User: The target is a DUF960 domain-containing protein from Brevibacillus, possibly just one domain of it.

Target sequence: MVERKLFSSDRFVTRGVNEAVPFELQQMLWSILEKRQERGDQLDHLQIFELSAEWVDGEPLQKVLNRQEQPFHEEVFFVDHTENLAIGVTVWIIDSGTYSTALLPEEY

Starting nanobody: QVQLVESGGGLVQAEGSLRLSCLVSGDLSILYILGWYRQAPGKQREFVARISSSGNTRYADSVRGRFTISKDNSKKTLYLQMGSLQPEDTAVYYCRLRQGNSYWGQGTQVTVSS

This is the structural model for those sequences.
Amino acid sequence: MVERKLFSSDRFVTRGVNEAVPFELQQMLWSILEKRQERGDQLDHLQIFELSAEWVDGEPLQKVLNRQEQPFHEEVFFVDHTENLAIGVTVWIIDSGTYSTALLPEEY
Amino acid sequence: QVQLVESGGGLVQAEGSLRLSCLVSGDLSILYILGWYRQAPGKQREFVARISSSGNTRYADSVRGRFTISKDNSKKTLYLQMGSLQPEDTAVYYCRLRQGNSYWGQGTQVTVSS
Repeated sequence: MVERKLFSSDRFVTRGVNEAVPFELQQMLWSILEKRQERGDQLDHLQIFELSAEWVDGEPLQKVLNRQEQPFHEEVFFVDHTENLAIGVTVWIIDSGTYSTALLPEEY
Repeated sequence: QVQLVESGGGLVQAEGSLRLSCLVSGDLSILYILGWYRQAPGKQREFVARISSSGNTRYADSVRGRFTISKDNSKKTLYLQMGSLQPEDTAVYYCRLRQGNSYWGQGTQVTVSS
């Protein structure tokens, strides 16, 4: 029996995420999950990304907190990209089997 | 955990060049920022340059065009190539890693004589 790899199917993004999160940052959220799979992490079907900023050297730096419940995991990433920062935004990425969706919690 | 060890500091004449290295021991996150900072006596530590895990770079205005930051992923080593050095560049240079926690090296002294 071959276990299914999560987040490997078609990817969808809601209008809310498109409006709140710059495209480059959206791609980095997916990349985090891809890299965690490659690292051998056991991923939950629901991935939570809390987007904020931390001031570093007189400039704001994009901070991404990725967390999941089962198994519990929390990991912080710092992203240096050229687009506007996303601050105070939470994005969920949910694997639904034949597709995955990035959405805002209020869109669920 | 992660340890950072700088090397390559020393005494150099003005207009000279020097290359600093920072060896990273331990696990690197999927996304991280490596950087160089410096502190002259009696002054606050200041940003010099940084490079992201994806290779994007940023420099302090005072060093842009003279310093080049780079990394070698296979050796887990961060570099700072310093050119056209001036006495004002004299400082202890620190390597920093940000990947959740912030980690600092012990520093390496760079002294530029006139």

Reply: Every structure and binding verdict here comes from computation, not from experiment.

User: The first candidate has the nanobody mutations S29Y, L31E, R50T and R98K, numbered sequentially. In CDR1, Ser29 hydrogen-bonds to target Glu75, and Leu31 rests on target Ile32 and Phe77. Arg50 in CDR2 forms a salt bridge with target Asp80, and Arg98 in CDR3 with target Glu54 while lying against Val56 and Phe78. Stronger or weaker than the start?

Reply: Far weaker, as predicted, with no reliable bound structure. Putting a charge on a nonpolar patch and removing the Asp80 bridge are both plausible costs. The start remains the incumbent.

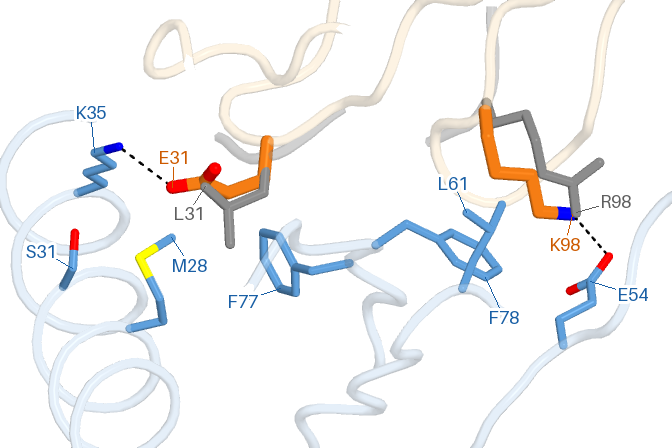
L31E and R98K near target Glu54, Phe77 and Phe78, with old side chains gray, new ones orange and target residues blue. The close-ups each come from a single predicted structure, whose polar contacts are dashed; the discussion ignores those that don't recur across predictions.

User: Evaluate S29F, I33T, S52N and G100K. Ser29 bonds to target Glu75, and Ile33 sits against target Leu61 and Phe78. Ser52 only grazes the target's Asp80, and Gly100 its Val76 and Phe78.

Reply: A much worse predicted binder, with no trustworthy placement. Phenylalanine cannot keep serine's hydrogen bond and threonine offers less nonpolar surface, but the effects cannot be separated.

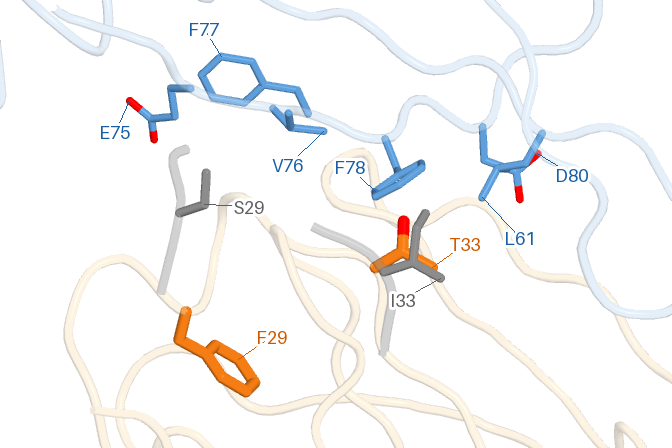
I33T and S29F overlaid on the earlier pose, near target Leu61, Glu75 and Phe78.

User: Does it attach better after I30L, L31A, Y32N and I33S? In this CDR1 stretch, Ile30 meets the target's Lys35, Arg36 and Phe77, Leu31 its Ile32 and Phe77, and Ile33 its Leu61 and Phe78. Tyr32 brushes target Phe78.

Reply: No, it is expected to attach far less well, and its position is uncertain. Shrinking these side chains probably strips the cover from the target's two phenylalanines.

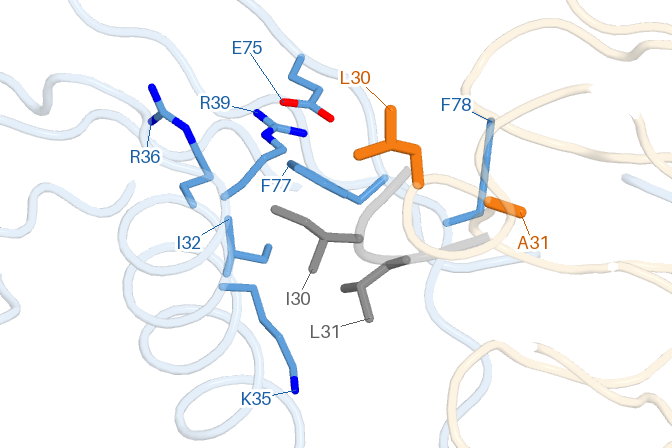
I30L and L31A overlaid on the earlier pose, near target Ile32, Lys35 and Phe77.

User: Is the candidate with S29G, I33M, R50A and R96P stronger or weaker? Ser29 holds the target's Glu75, Ile33 its Leu61 and Phe78, and Arg50 its Asp80. Arg96 skims target Val56.

Reply: Much weaker in the prediction, which finds no dependable docking. Glycine and alanine give up polar contacts, and proline may distort the base of CDR3.

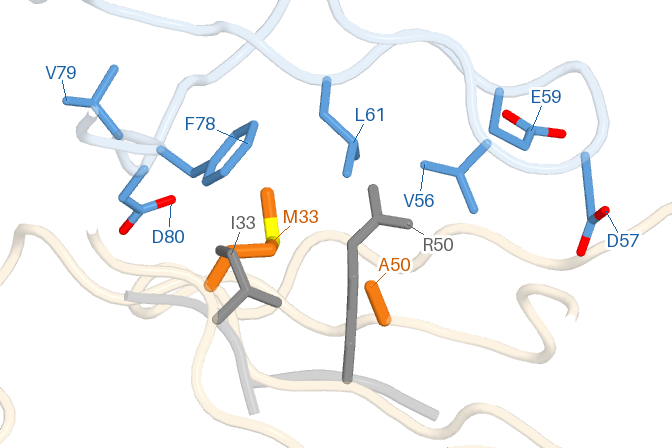
I33M and R50A near target Leu61, Phe78 and Asp80.

User: Evaluate R98M alone. Arg98 pairs with target Glu54 and lies against Val56 and Phe78.

Reply: A better predicted binder, and the new incumbent. Met98 loses the salt bridge but keeps target Val56 and Phe78. That nonpolar strand surface probably suits an uncharged, flexible chain better than a charge that is costly to pull from water.

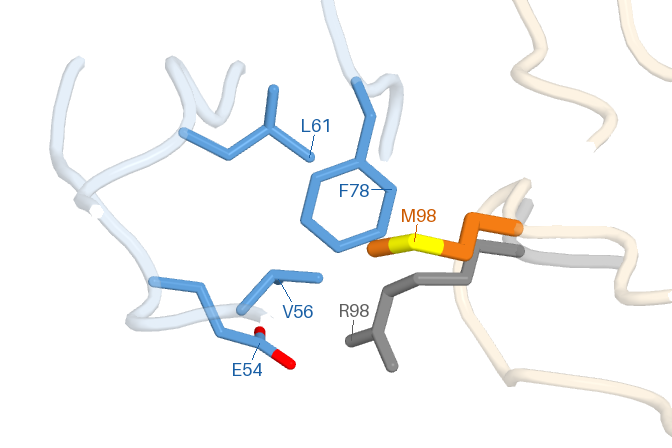
R98M near target Glu54, Val56 and Phe78.

User: Does adding Y32R, I33M, R50K and N56G improve attachment? Tyr32 brushes target Phe78, and Ile33 contacts it and Leu61. Arg50 now bridges target Glu59 and Asp80, while Asn56 grazes target Asp80 and His81.

Reply: No, predicted attachment falls sharply, leaving no credible arrangement. Lysine keeps the charge but may not span two carboxylates as arginine does, though any of the mutations could be responsible.

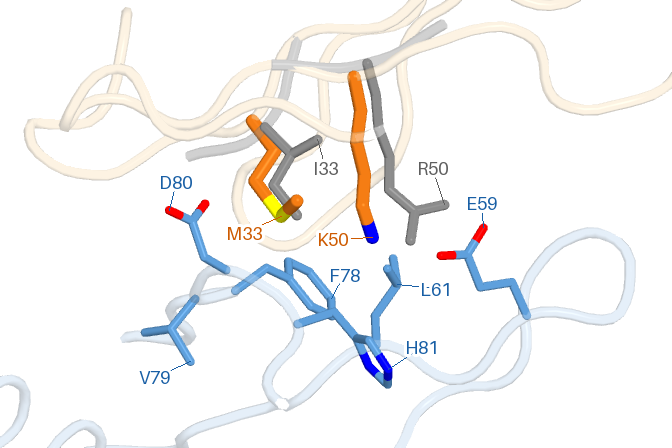
R50K and I33M near target Glu59, Phe78 and Asp80.

User: Stronger or weaker with I30Y, L31M, R58D and Q99I? Ile30 touches the target's Lys35, Arg36, Arg39 and Phe77, and Leu31 its Ile32 and Phe77. Arg58 pairs with target Asp80, and Gln99 skims target Val76 and Phe78.

Reply: Far weaker by prediction, without a settled binding mode. One suspect is Asp58, which brings negative charge to an acidic part of the target.

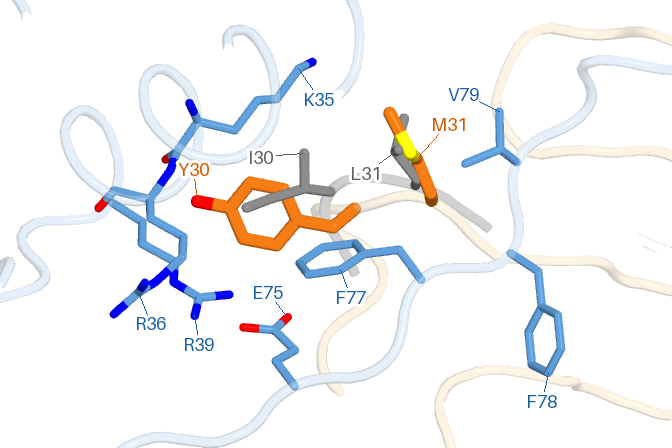
I30Y and L31M near target Lys35, Arg36 and Phe77.

User: Evaluate I30E, I33F, R50N and M98W. Ile30 lies between the target's helix and Phe77. Ile33 and Met98 share target Phe78, and Arg50 bridges target Glu59 and Asp80.

Reply: A much worse binder in the model, which cannot place it reliably. Two large rings may crowd target Phe78, and asparagine cannot form salt bridges.

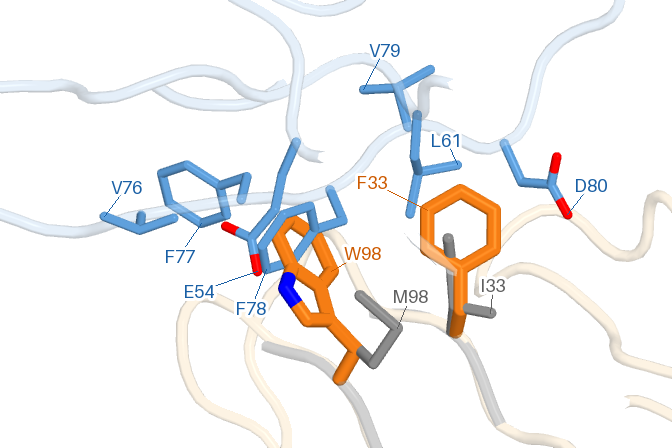
M98W and I33F overlaid on the earlier pose, near target Leu61, Phe78 and Val79.

User: Does it attach better after S29R, I30F, G55D and S102V? Ser29 bonds to target Glu75, and Ile30 meets target Lys35, Arg36, Arg39 and Phe77. Gly55 and Ser102 make no lasting contact.

Reply: Yes, it is predicted to attach better, and becomes the incumbent. Arg29 forms a salt bridge with target Glu75 and a hydrogen bond to the Val76 backbone. Phe30 lies against target Ser31, Ile32, Lys35 and Phe77, though Ile33 loses target Phe78. Asp55 and Val102 stay off the interface, so the gain probably comes from CDR1, through charge pairing, fuller packing or both.

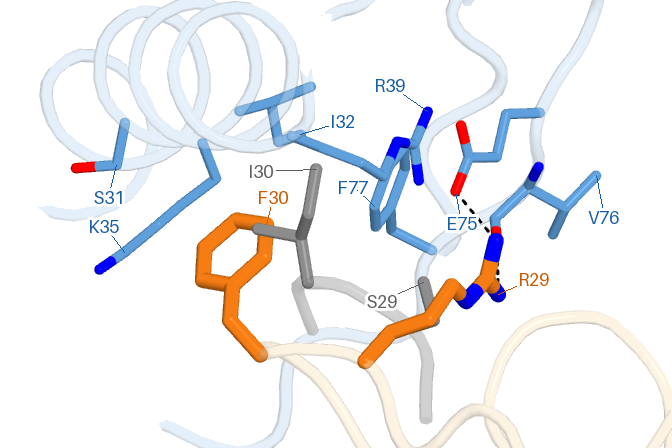
I30F and S29R near target Ile32, Lys35, Glu75 and Phe77.

User: Stronger or weaker with F30W, N56D, R58D and G100P? Phe30 sits between the target's helix and Phe77. Asn56 bonds to the target's Asp80 backbone, Arg58 pairs with its Glu59, and Gly100 grazes its Val76 and Phe78.

Reply: Predicted to be far weaker, with no convincing complex. The new aspartates may repel the target's acids, and tryptophan or proline may fit poorly.

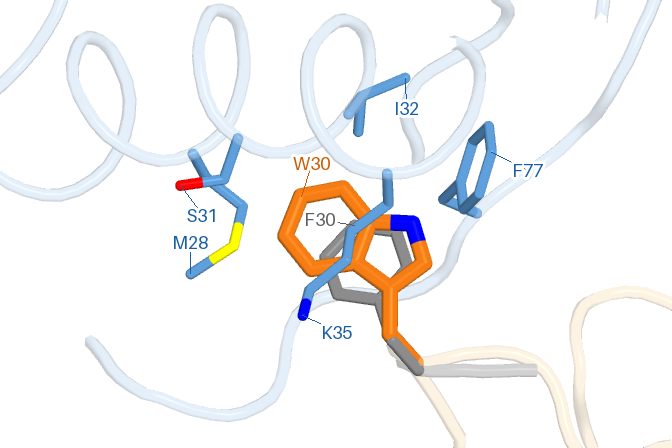
F30W overlaid on the earlier pose, near target Ile32, Lys35 and Phe77.

User: Evaluate L31F. Leu31 currently touches target Met28, Ile32 and Phe77.

Reply: A worse predicted binder. Phe31 keeps target Ile32 and Phe77 but trades Met28 for Val79, while neighboring Phe30 shifts from target Ser31 toward Arg36 and Arg39. The bulkier ring seems to push the loop into a poorer fit.

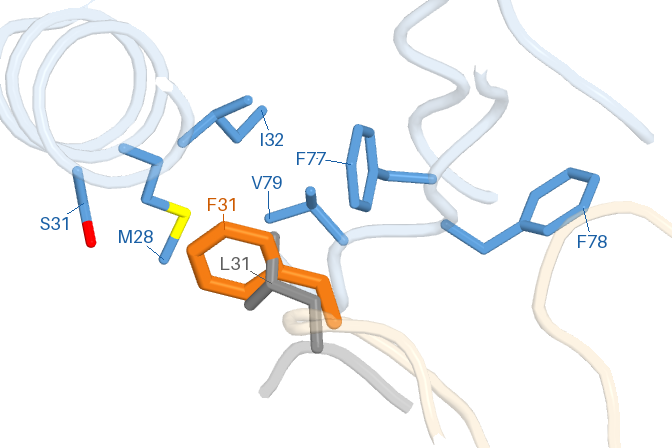
L31F near target Met28, Ile32, Phe77 and Val79.

User: Does the reversal M98R improve attachment now? Met98 rests on target Val56 and Phe78.

Reply: No, it is expected to attach far less well, and no reliable pose emerges. This supports the idea that the patch prefers a nonpolar side chain, even with target Glu54 nearby.

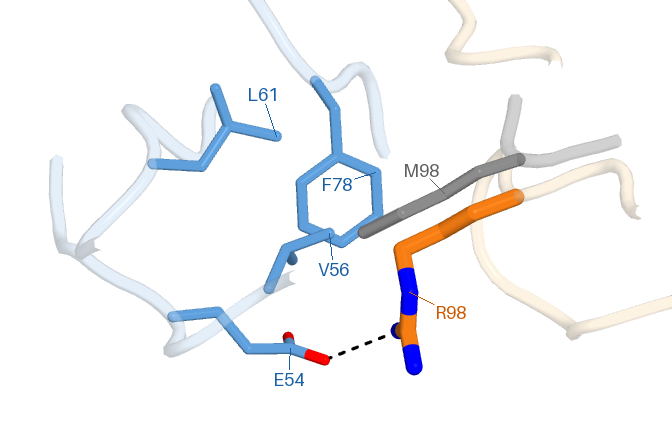
M98R near target Glu54, Val56 and Phe78.

User: Stronger or weaker with S54G, N56I, R96N and N101D? Ser54 grazes target Asp80, and Asn56 bonds to its backbone. Arg96 now pairs with target Asp57, while Asn101 has no stable contact.

Reply: Stronger, as predicted, making this the incumbent. Ile56 lies against the target's loop at Asp80 and His81. Gly54 and Asn96 make no lasting contact, and Asp101 skims target Phe78. In CDR1, Ile33 gains target Phe78 and Val79 and Phe30 gains Arg36, while some packing with target Met28, Ser31 and Glu75 goes. Better nonpolar fit may outweigh the lost polar bonds, but no single mutation can take the credit.

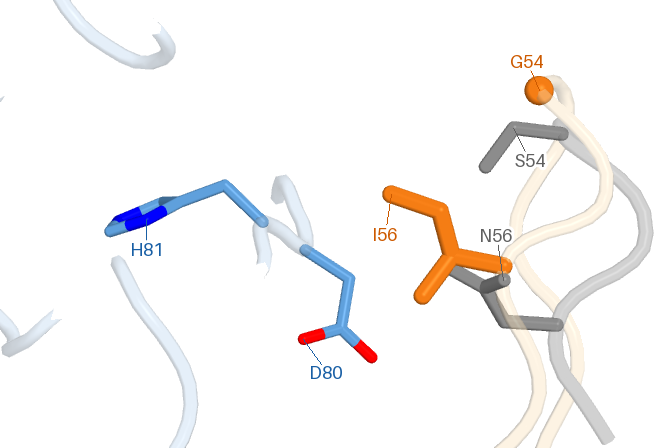
N56I and S54G near target Asp80 and His81.

User: Evaluate S52Y. Ser52 in CDR2 makes only glancing contact with target Asp80.

Reply: A far worse predicted binder. Tyr52 reaches target Val79 and Asp80, but Arg50 loses its Asp80 bridge, Ile33 loses target Val79, and Phe30 loses target Ile32. The ring probably wedges in and displaces more valuable contacts.

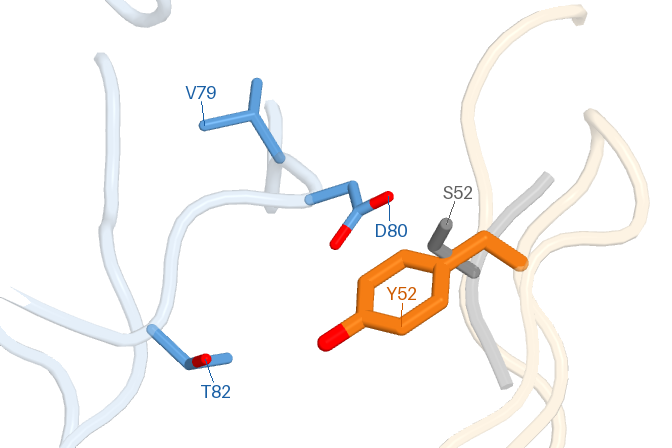
S52Y near target Val79, Asp80 and Thr82.

User: Does it attach better after F30L? Phe30 touches target Ile32, Lys35, Arg36 and Phe77.

Reply: No, modelled attachment is much poorer. Leu30 trades target Ile32 for Arg39, and Arg29 loses its bridge to target Glu75. New contacts from Leu31 to target Val79 and Met98 to target Glu54 do not compensate. The phenyl ring likely fills the space between helix and strand and steadies CDR1.

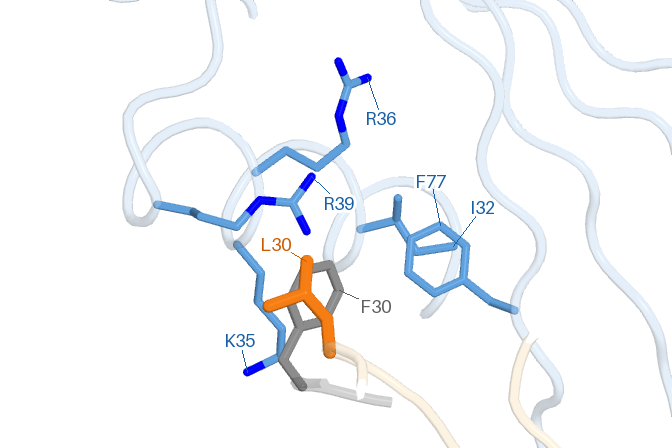
F30L near target Ile32, Lys35, Arg39 and Phe77.

User: Stronger or weaker with F30Q, Y32I, I33F and R50P? Phe30 spans the target's helix and Phe77. Tyr32 brushes target Phe78, and Ile33 covers it and Val79. Arg50 bridges target Glu59 and Asp80 and touches Leu61.

Reply: Far weaker in the prediction, with no dependable placement. Losing both the Phe30 ring and the Arg50 charge probably loosens separate parts of the interface.

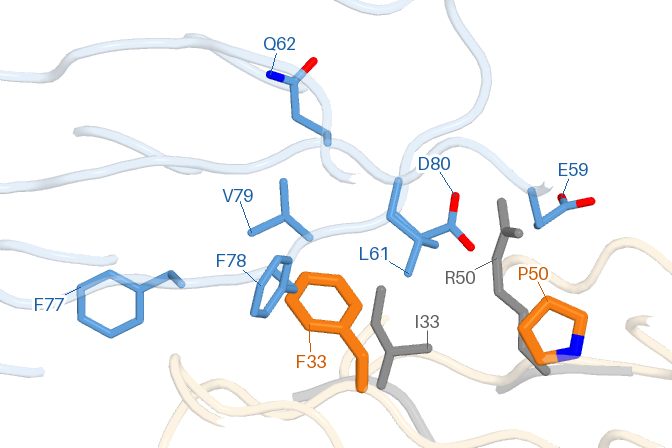
I33F and R50P overlaid on the earlier pose, near target Glu59, Phe78 and Asp80.

User: Evaluate I33Y. Ile33 sits against target Phe78 and Val79.

Reply: A much worse predicted binder. Tyr33 keeps both, reaches target Asp80 and hydrogen-bonds to the Val79 and Asp80 backbone, and Leu31 regains target Met28. Yet Arg50 loses its Asp80 bridge and Phe30 loses target Ile32, just as with S52Y. Extra bulk here appears to disrupt more than its new bonds repay.

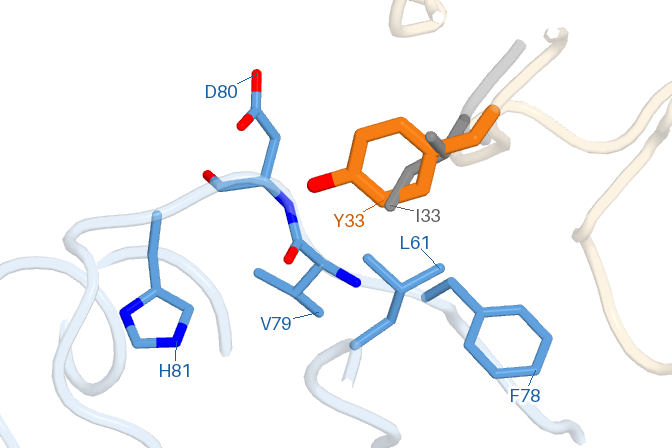
I33Y near target Phe78, Val79 and Asp80.

User: Which design is best overall, and what does this target want?

Reply: The best carries R98M, then S29R, I30F, G55D and S102V, then S54G, N56I, R96N and N101D. It is predicted to bind far better than the start, with a confidently modelled interface.

Final nanobody: QVQLVESGGGLVQAEGSLRLSCLVSGDLRFLYILGWYRQAPGKQREFVARISSGDITRYADSVRGRFTISKDNSKKTLYLQMGSLQPEDTAVYYCNLMQGDVYWGQGTQVTVSS

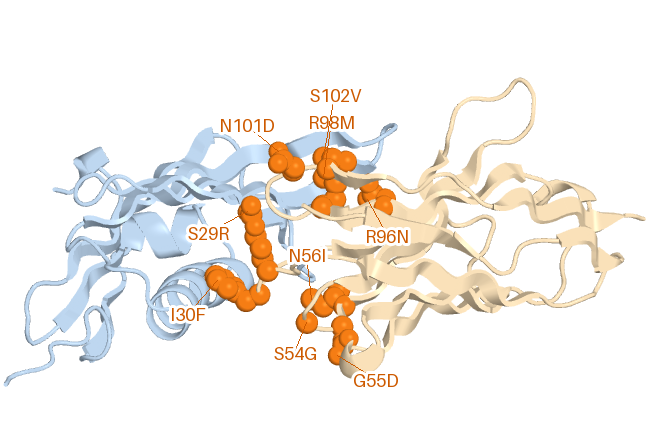
The whole final complex, with the target pale blue, the binder pale orange and side chains that differ from the start as orange spheres.

The predictions favor a closely fitted nonpolar center with positive charges around it. Binder position 30 wants phenylalanine between the target's helix and Phe77, beside leucine at 31. Position 33 suits compact isoleucine against target Phe78 and Val79, and position 98 suits methionine over target Val56, Leu61 and Phe78. These have the clearest support, from single mutations.

Around them, Arg29 pairs with the target's Glu75, Arg50 with its Glu59 and Asp80, Arg58 with its Asp80, and framework Arg45 with its Asp57. Ile56 covers target Asp80 and His81, framework Tyr37, Phe47 and Trp104 line the target's Val56 to Glu59 stretch, and Gly100 bonds backbone to backbone with target Val76. None of these is tested alone.

The predictions argue against the aromatic rings tried at 31, 33 and 52, leucine at 30, and arginine at 98. Every candidate that replaces Arg50 or makes Arg58 acidic also fares badly, though always alongside other mutations. Added contacts are not favored when they displace Phe30 or break the bridge from Arg50 to target Asp80.